Q: Which surface of the target does the binder cover?

A: The target is the phosphocarrier protein HPr from an Actinomycetota bacterium. The binder, an antibody Fv, lies across two helices and their neighbouring loops. Every structure and binding outcome here is computed, and none is measured.

Q: These are the sequences, numbered sequentially along each chain.

Target: MIRKEVTIRVAEGLHARPAAEFVRLCAESGVEVLVRKSDGKSASGSSILGVLTLGLRKGDVVVIEAPDSAEALVDALVSLIG

Starting design: VH: QVQLQQSRAELARPGASVKMSCKASGYTYTYFIIQWVKQRPGQALEWIGYIDVDDGDTKNNQKFKDKATLTADKSSSTAYMQLSSLTSDDSAVYYCARNVDLKRYWGQGTTLTVSS VL: DIVLTQSPAILSVTPGDSVSLSCRASQSVHAILHWYQQRSHESPRLLITYAKLRPSGIPSRFSGNGSGTDFTLNINSVETEDFGMYFCQQNYDSTYTFGGGTKLEIK

This is the structural model for those sequences.
């Protein structure tokens, strides 16, 4: 299990276009990716409703969790929002 | 285990429409994207568009915006592509594809022949 | 749209040669670039994903490198089964562009 912490730096936060792109990359991969807030709430990275419901804004810190084989995907996701 | 079964070869006349299918099987996820790709004989792969089977989100290559319509039935894990106003340029093999655990799985292809 | 340019268009080699195939993107795709093999009359086969990850079942003679705009697929010691077409593909910006391909043929 790989876990990477990222501070969200995109202006929109994880909403609108950034959220849609994040979800697309996760869903395309076929890997279960989990997005975890600092308060312990989490959502599937492949669920647009789940991601939007987390309410993540610029400056929030999240942990992206995935199987070890998906490190390249996680790095791309971090680059997208960090 | 993971399979994409595409519908049978189609023979159509110019100006008609056809609707082909791609049924996914395997028990891994409720969240997945189906890609559609065109290949004319001896030519490169050409991306048509994708559909997210979970939420119905789609995007088409601009070239195919008015040509291809992508839909899905989540309950049967089946994606559909309708091609309209057919011309001879639409004669090709059409593939669907998806990923599971970073591995890409392709359907066997559906051959469309458009002839007068 | 992000354009992917593959070179060379044709690569003629003898089995046992080692080769490098190039894919250049018109804009950065970070590491979100994938390589496919297509033998005659077959569906495409994923060889390398996310620039350098080799899926299980892909022989170790295939490797990938690059990030941003310049990417390479390497085949160490080409085997007779490796002849065919090779395509790169990106899905960084949701347009899912394919390159034009490199034909690997026997010299």
């Amino acid at each position: 299990m790989i876990r990477k912490e990222v501070t969200i730096r995109v202006a929109e936060g994880l909403h609108a276009r950034p959220a849609a792109e994040f979800v697309r990359l996760c869903a395309e991969s076929g890997v279960e990716v989990l997005v975890r807030k600092s308060d312990g709430k989490s959502a599937s990275g492949s669920s647009i409703l789940g991601v939007l419901t987390l309410g993540l804004r610029k400056g929030d810190v999240v942990v992206i969790e995935a199987p070890d084989s998906a490190e390249a995907l996680v790095d791309a996701l971090v680059s997208l929002i960090g | 285990q993971v399979q994409l079964q595409q519908s049978r070869a189609e023979l159509a006349r110019p100006g008609a429409s056809v609707k082909m299918s791609c049924k996914a099987s395997g028990y891994t996820y409720t969240y997945f994207i189906i890609q559609w790709v065109k290949q004319r004989p001896g030519q490169a792969l050409e991306w048509i568009g994708y559909i997210d089977v979970d939420d119905g989100d789609t995007k088409n290559n601009q070239k195919f915006k008015d040509k291809a319509t992508l839909t899905a039935d989540k309950s049967s894990s089946t994606a559909y592509m309708q091609l309209s106003s057919l011309t001879s340029d639409d004669s090709a093999v059409y593939y669907c594809a998806r990923n599971v655990d970073l591995k890409r799985y392709w359907g066997q292809g559906t051959t469309l022949t458009v002839s007068s | 749209d992000i354009v992917l340019t593959q070179s060379p268009a044709i690569l003629s080699v003898t089995p046992g040669d080692s080769v490098s195939l190039s894919c250049r993107a018109s804009q950065s795709v970070h590491a979100i670039l994938h390589w496919y093999q297509q033998r005659s009359h077959e569906s495409p086969r994923l060889l390398i994903t996310y620039a350098k990850l080799r899926p299980s079942g892909i022989p170790s003679r295939f490797s990938g490198n690059g990030s941003g705009t310049d990417f390479t697929l390497n085949i160490n010691s080409v085997e007779t089964e490796d002849f065919g077409m090779y395509f790169c593909q990106q899905n960084y910006d949701s347009t899912y562009t394919f390159g034009g391909g490199t034909k690997l043929e026997i010299k």

Trial 1 makes heavy-chain F32W and N99D with light-chain D93L. F32 grazes target A27 and D93 grazes target R24, while N99, in CDR-H3, hydrogen-bonds to the backbone and side chain of target E28 and rests against S29. Is this bad news for binding?

A: Yes, predicted binding suffers badly, and no reliable pose emerges. N99D trades a hydrogen-bond donor for a negative charge beside E28, a plausible cause, though the three changes cannot be separated. The starting design remains the reference, the best so far.

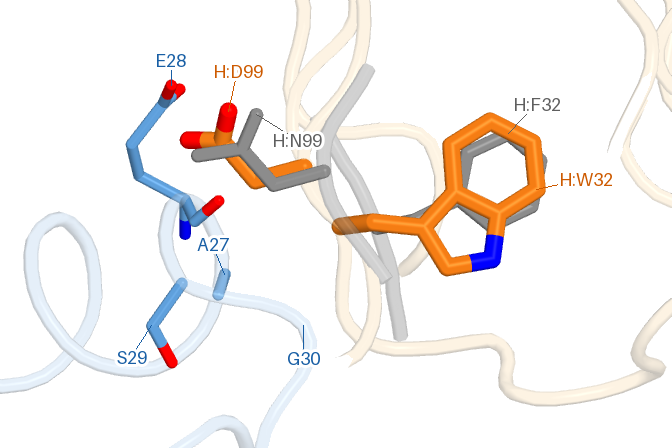
Heavy-chain N99D and F32W, laid onto the reference pose near target A27 to G30, with old side chains gray, new ones orange and target residues blue. Only one of the repeated predictions is pictured each time, with dashes for its possible hydrogen bonds; only those that persist from model to model count as bonds in the text.

Q: Trial 2 combines heavy-chain Y29K and D101Y with light-chain Y50M. Y29 lies against target G30 and E32, D101 makes a backbone-to-backbone hydrogen bond with G30, and Y50 covers target A72 and L73. Could this boost affinity?

A: No, it is predicted to reduce binding sharply. The complex cannot be placed with confidence. Losing aromatic packing at both Y29 and Y50 may contribute, but no single change can be blamed.

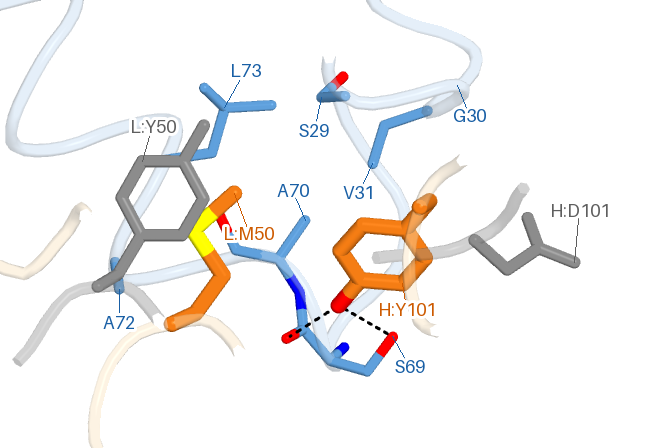
Heavy-chain D101Y and light-chain Y50M near target S29 to V31, A72 and L73.

Q: Trial 3 is light-chain Y50W alone, replacing that CDR-L2 tyrosine over target A72 and L73. How is binding affected?

A: Negatively, in the prediction, and the pose becomes uncertain. Tryptophan keeps the aromatic character, so its larger ring may simply fit this small hydrophobic patch less well.

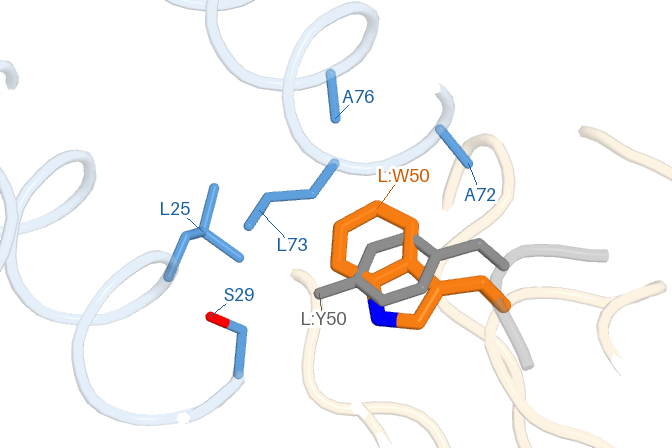
Light-chain Y50W beside target L25, A72, L73 and A76.

Q: Trial 4 is heavy-chain N99Y, removing the amide that hydrogen-bonds to target E28 and sits against S29. Quick sanity check: gain, loss or wash?

A: A large predicted loss, with no dependable pose. Tyrosine probably cannot fit where the short amide reaches the target's backbone.

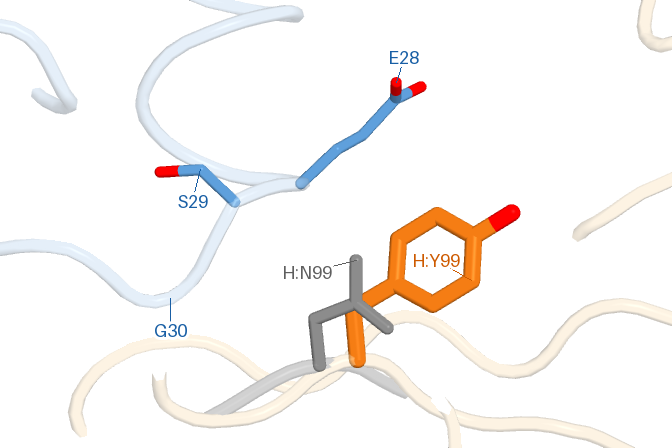
Heavy-chain N99Y beside target E28, S29 and G30.

Q: Trial 5 is heavy-chain R104P. This CDR-H3 arginine forms a salt bridge with target E28. Should the variant be considered a downgrade from the reference?

A: Yes, a steep predicted downgrade, and its placement is unresolved. Proline removes the positive partner of E28 and also constrains the loop's backbone, and either could be responsible.

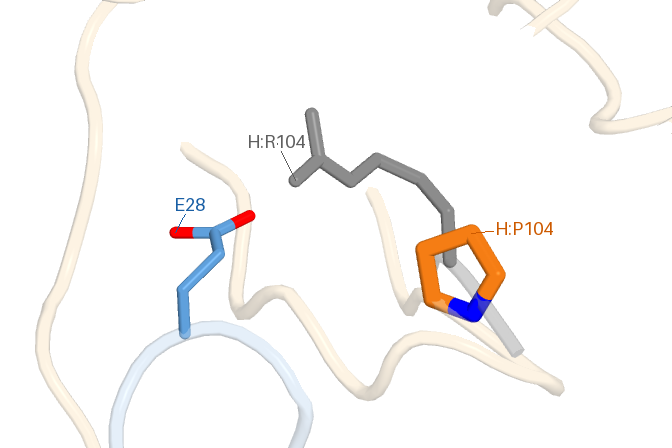
Heavy-chain R104P, laid onto the reference pose beside target E28.

Q: Trial 6 is heavy-chain D52Y, in CDR-H2, where the aspartate only brushes target A27. Is that bad news for binding?

A: No, good news: predicted binding rises. The tyrosine packs against A27, and light-chain D93 gains a backbone hydrogen bond to target R24. The benefit could come from covering the alanine's methyl group or from removing a charge beside it. This variant becomes the reference.

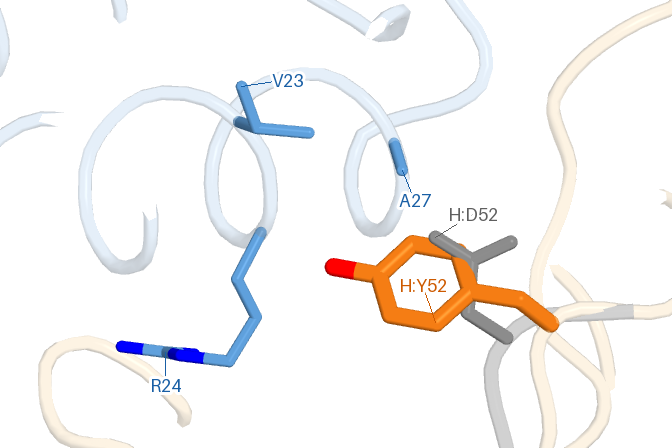
Heavy-chain D52Y near target V23, R24 and A27.

Q: Trial 7 pairs heavy-chain N99Y with light-chain N91Q and S94W. N99 bonds to the backbone of target E28, while in CDR-L3 the backbone of N91 bonds to target R24 and S94 leans on that arginine. Could these strengthen binding?

A: No, they are expected to weaken it greatly, and no trustworthy complex is found. N99Y is predicted to be very costly by itself, so this says little about the light-chain changes.

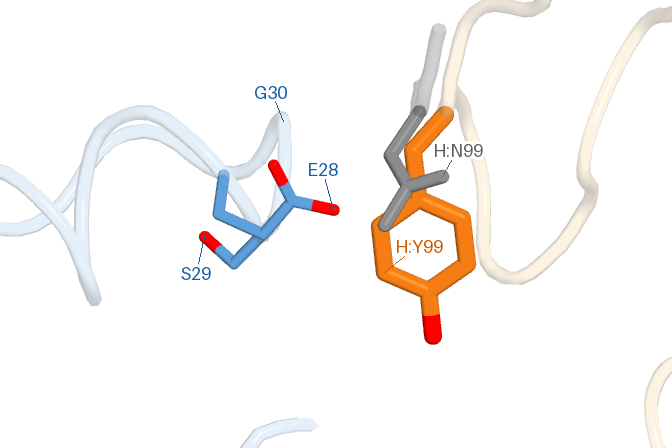
Heavy-chain N99Y, laid onto the reference pose near target E28, S29 and G30.

Q: Trial 8 makes heavy-chain D101S and L102F with light-chain Y50G. D101 and L102 bond backbone to backbone with target G30 and S29 respectively. L102 also nestles among S29, V31, S69 and A70, and Y50 covers A72 and L73. How does binding respond?

A: Very negatively, by prediction, with the docking left uncertain. Phenylalanine may crowd the leucine's niche, and glycine offers no side chain to cover the helix, but their shares of the loss are unknown.

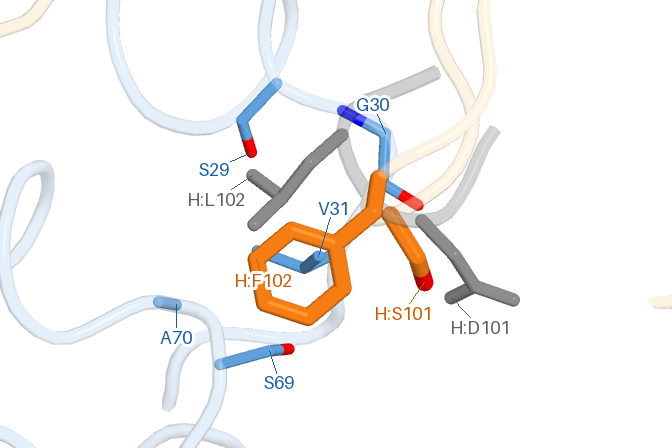
Heavy-chain L102F and D101S, laid onto the reference pose near target S29 to V31, S69 and A70.

Q: Trial 9 is heavy-chain N99L, again replacing the asparagine that bonds to the backbone of target E28 and touches S29. Gain, loss or wash?

A: A heavy predicted loss, without a settled pose. Leucine is close to asparagine in size but its side chain cannot hydrogen-bond. Taken with N99Y, this suggests the site needs a side chain that is both compact and polar.

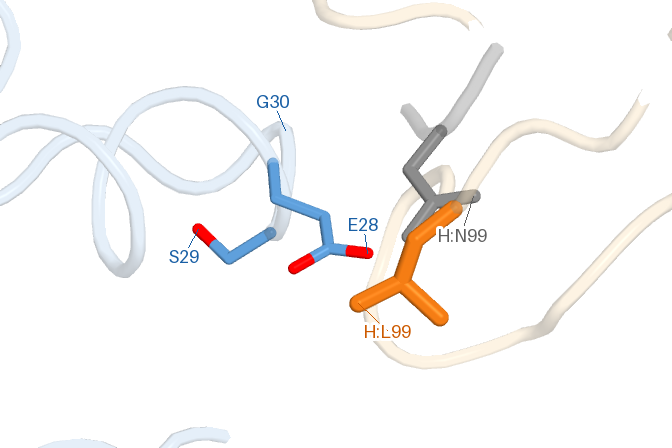
Heavy-chain N99L next to target E28, S29 and G30.

Q: Trial 10 combines heavy-chain I33L with light-chain I32L and Y96A. I33 rests on target A27 and I32 on target A76. Y96 hydrogen-bonds to target R24 and E28 and packs against the glutamate. Is the variant a downgrade?

A: Yes, a large one in the prediction, and no convincing pose remains. Y96A is the most drastic change, removing both ring and hydroxyl, although the reshaped aliphatic side chains could also matter.

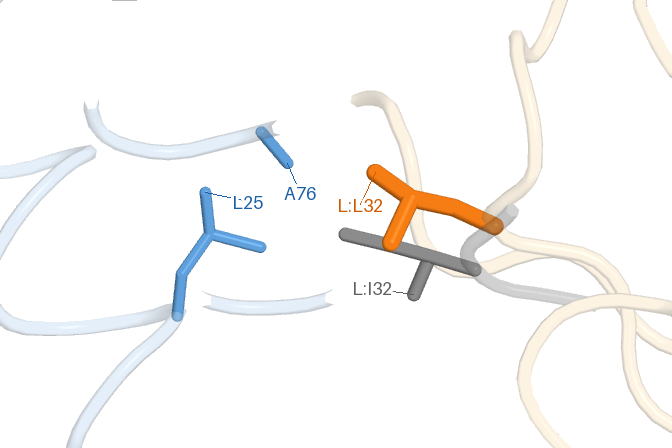
Light-chain I32L, laid onto the reference pose near target L25 and A76.

Q: Trial 11 makes heavy-chain Y50H and N99D with light-chain N91D. This heavy-chain tyrosine lies against target R24, N99 bonds to the backbone of E28, and the backbone of N91 bonds to R24. Bad news for binding?

A: Yes, modelled binding falls a long way, and the arrangement is doubtful. The new aspartates may repel E28. N99D has now appeared in two poor combinations, which is suggestive without isolating it.

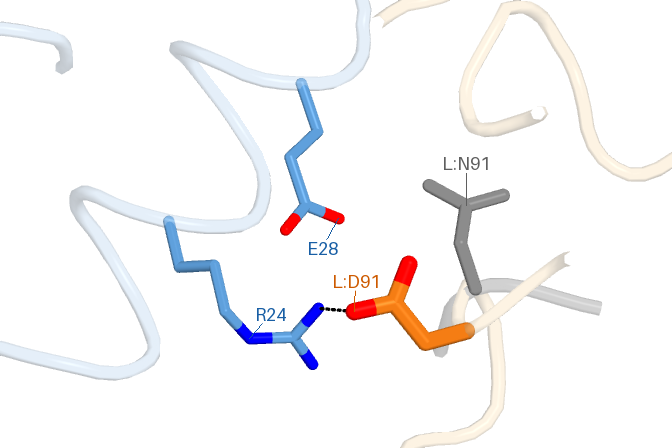
Light-chain N91D near target R24 and E28.

Q: Trial 12 is light-chain Y96R, replacing the tyrosine that hydrogen-bonds to target R24 and E28. Could it raise affinity?

A: No, computed affinity falls severely, and the binder finds no clear position. Arginine might pair with E28, but it also brings positive charge toward R24. A neutral ring with a hydroxyl probably suits a spot between opposite charges better.

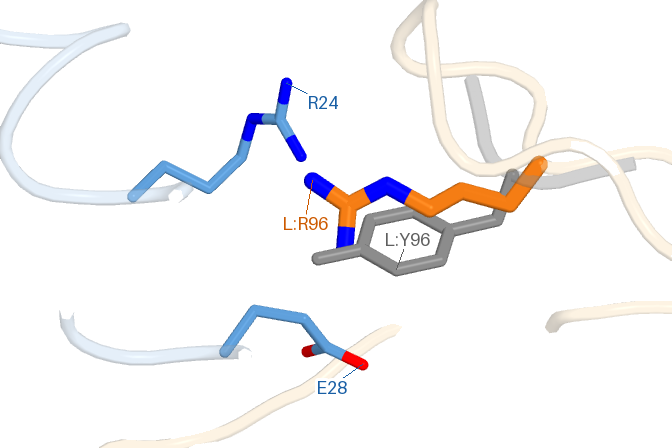
Light-chain Y96R, laid onto the reference pose beside target R24 and E28.

Q: Trial 13 is light-chain Y50D, at the tyrosine covering target A72 and L73. What happens to binding?

A: It is predicted to drop sharply, with no credible pose. A short, charged side chain is a poor match for alanine and leucine. Since tryptophan also loses ground, the patch seems to favor a ring of about tyrosine's size.

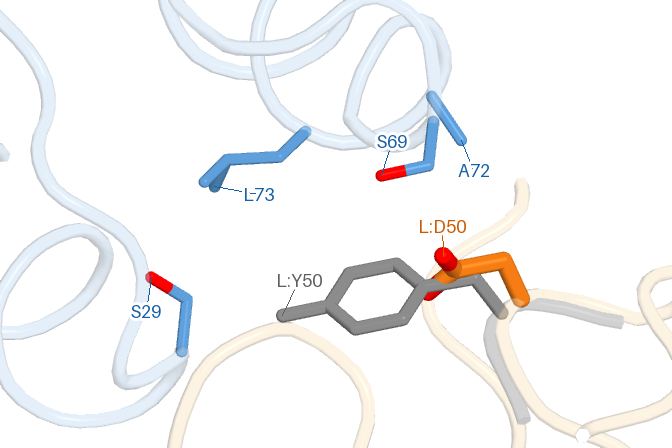
Light-chain Y50D near target S29, S69, A72 and L73.

Q: Trial 14 combines heavy-chain V53I with light-chain S94D and T95G. S94 touches target R24, while V53 and T95 have no lasting contact with the target. Gain, loss or wash?

A: A large predicted gain. D94 packs against R24, and I53 and G95 still make no stable contact. The hydrogen bonds from heavy-chain Q35 to target E28 and from the backbone of light-chain D93 to R24 disappear, so the contacts alone do not explain the gain. Negative charge near R24 may help, though no salt bridge appears. All three changes carry forward into the new reference.

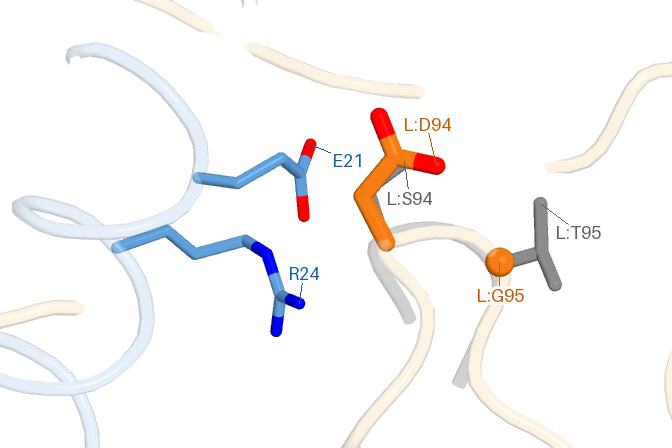
Light-chain S94D and T95G near target E21 and R24.

Q: Trial 15 is light-chain D94A, removing the carboxylate that lies against target R24. Is this a downgrade from the reference?

A: Yes, a major predicted downgrade. Alanine still touches R24, and heavy-chain Q35 even regains its hydrogen bond to E28. This isolates the aspartate as important, probably through attraction to the arginine, which neither alanine nor the original serine can supply by charge. It does not show whether V53I or T95G also helps.

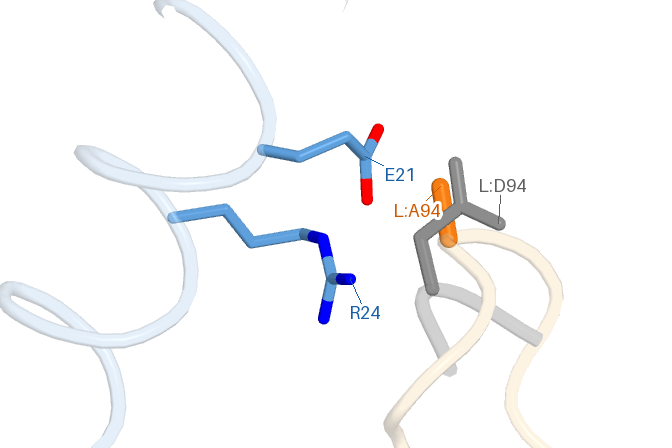
Light-chain D94A near target E21 and R24.

Q: Trial 16 is heavy-chain Y52N. In the reference, this tyrosine packs against target A27 and hydrogen-bonds to the backbone of R24. Is losing it bad news?

A: No, it is neutral news: predicted binding stays about level. Asparagine only skims A27, and heavy-chain Y29 loses its contact with target E32. The ring therefore seems dispensable here, and the earlier gain from D52Y may owe more to removing the charge, although the two trials have different backgrounds. The reference keeps Y52.

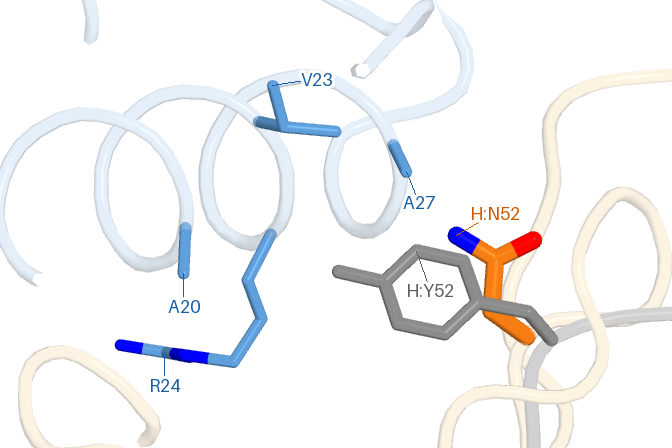
Heavy-chain Y52N near target A20, V23, R24 and A27.

Q: Which design is best overall?

A: The design from trial 14, carrying heavy-chain D52Y and V53I with light-chain S94D and T95G. It is predicted to bind far better than the start, with a confidently modelled interface.

Final design: VH: QVQLQQSRAELARPGASVKMSCKASGYTYTYFIIQWVKQRPGQALEWIGYIYIDDGDTKNNQKFKDKATLTADKSSSTAYMQLSSLTSDDSAVYYCARNVDLKRYWGQGTTLTVSS VL: DIVLTQSPAILSVTPGDSVSLSCRASQSVHAILHWYQQRSHESPRLLITYAKLRPSGIPSRFSGNGSGTDFTLNINSVETEDFGMYFCQQNYDDGYTFGGGTKLEIK

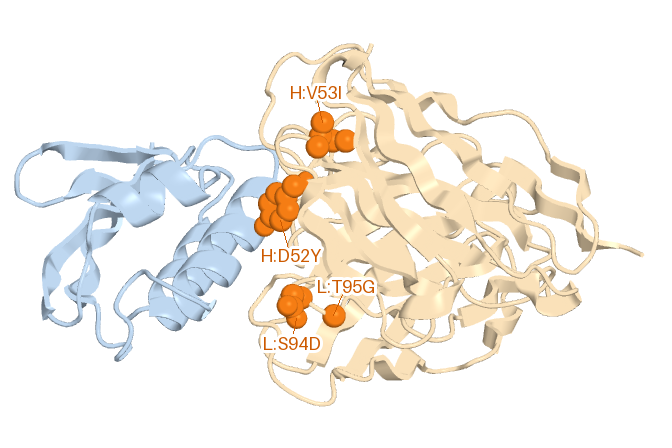
The whole final complex, with the target pale blue, the binder pale orange and side chains that differ from the start as orange spheres.

Q: What does this target want from a binder?

A: The predictions favor a binder built around target R24 and E28. For E28, that means a compact amide at heavy-chain 99 and arginine at heavy-chain 104. For R24, it means aspartate at light-chain 94, with tyrosine at light-chain 96 lying against both target residues. Tyrosine is favored at light-chain 50 over target A72 and L73, and a neutral side chain at heavy-chain 52 beside target A27. Heavy-chain D101 and L102 pair with the target's backbone at G30 and S29, though they are changed only in combinations.

The predictions disfavor bulky or nonpolar replacements at heavy-chain 99, proline at heavy-chain 104, positive charge at light-chain 96, an oversized or acidic residue at light-chain 50, and loss of the carboxylate at light-chain 94.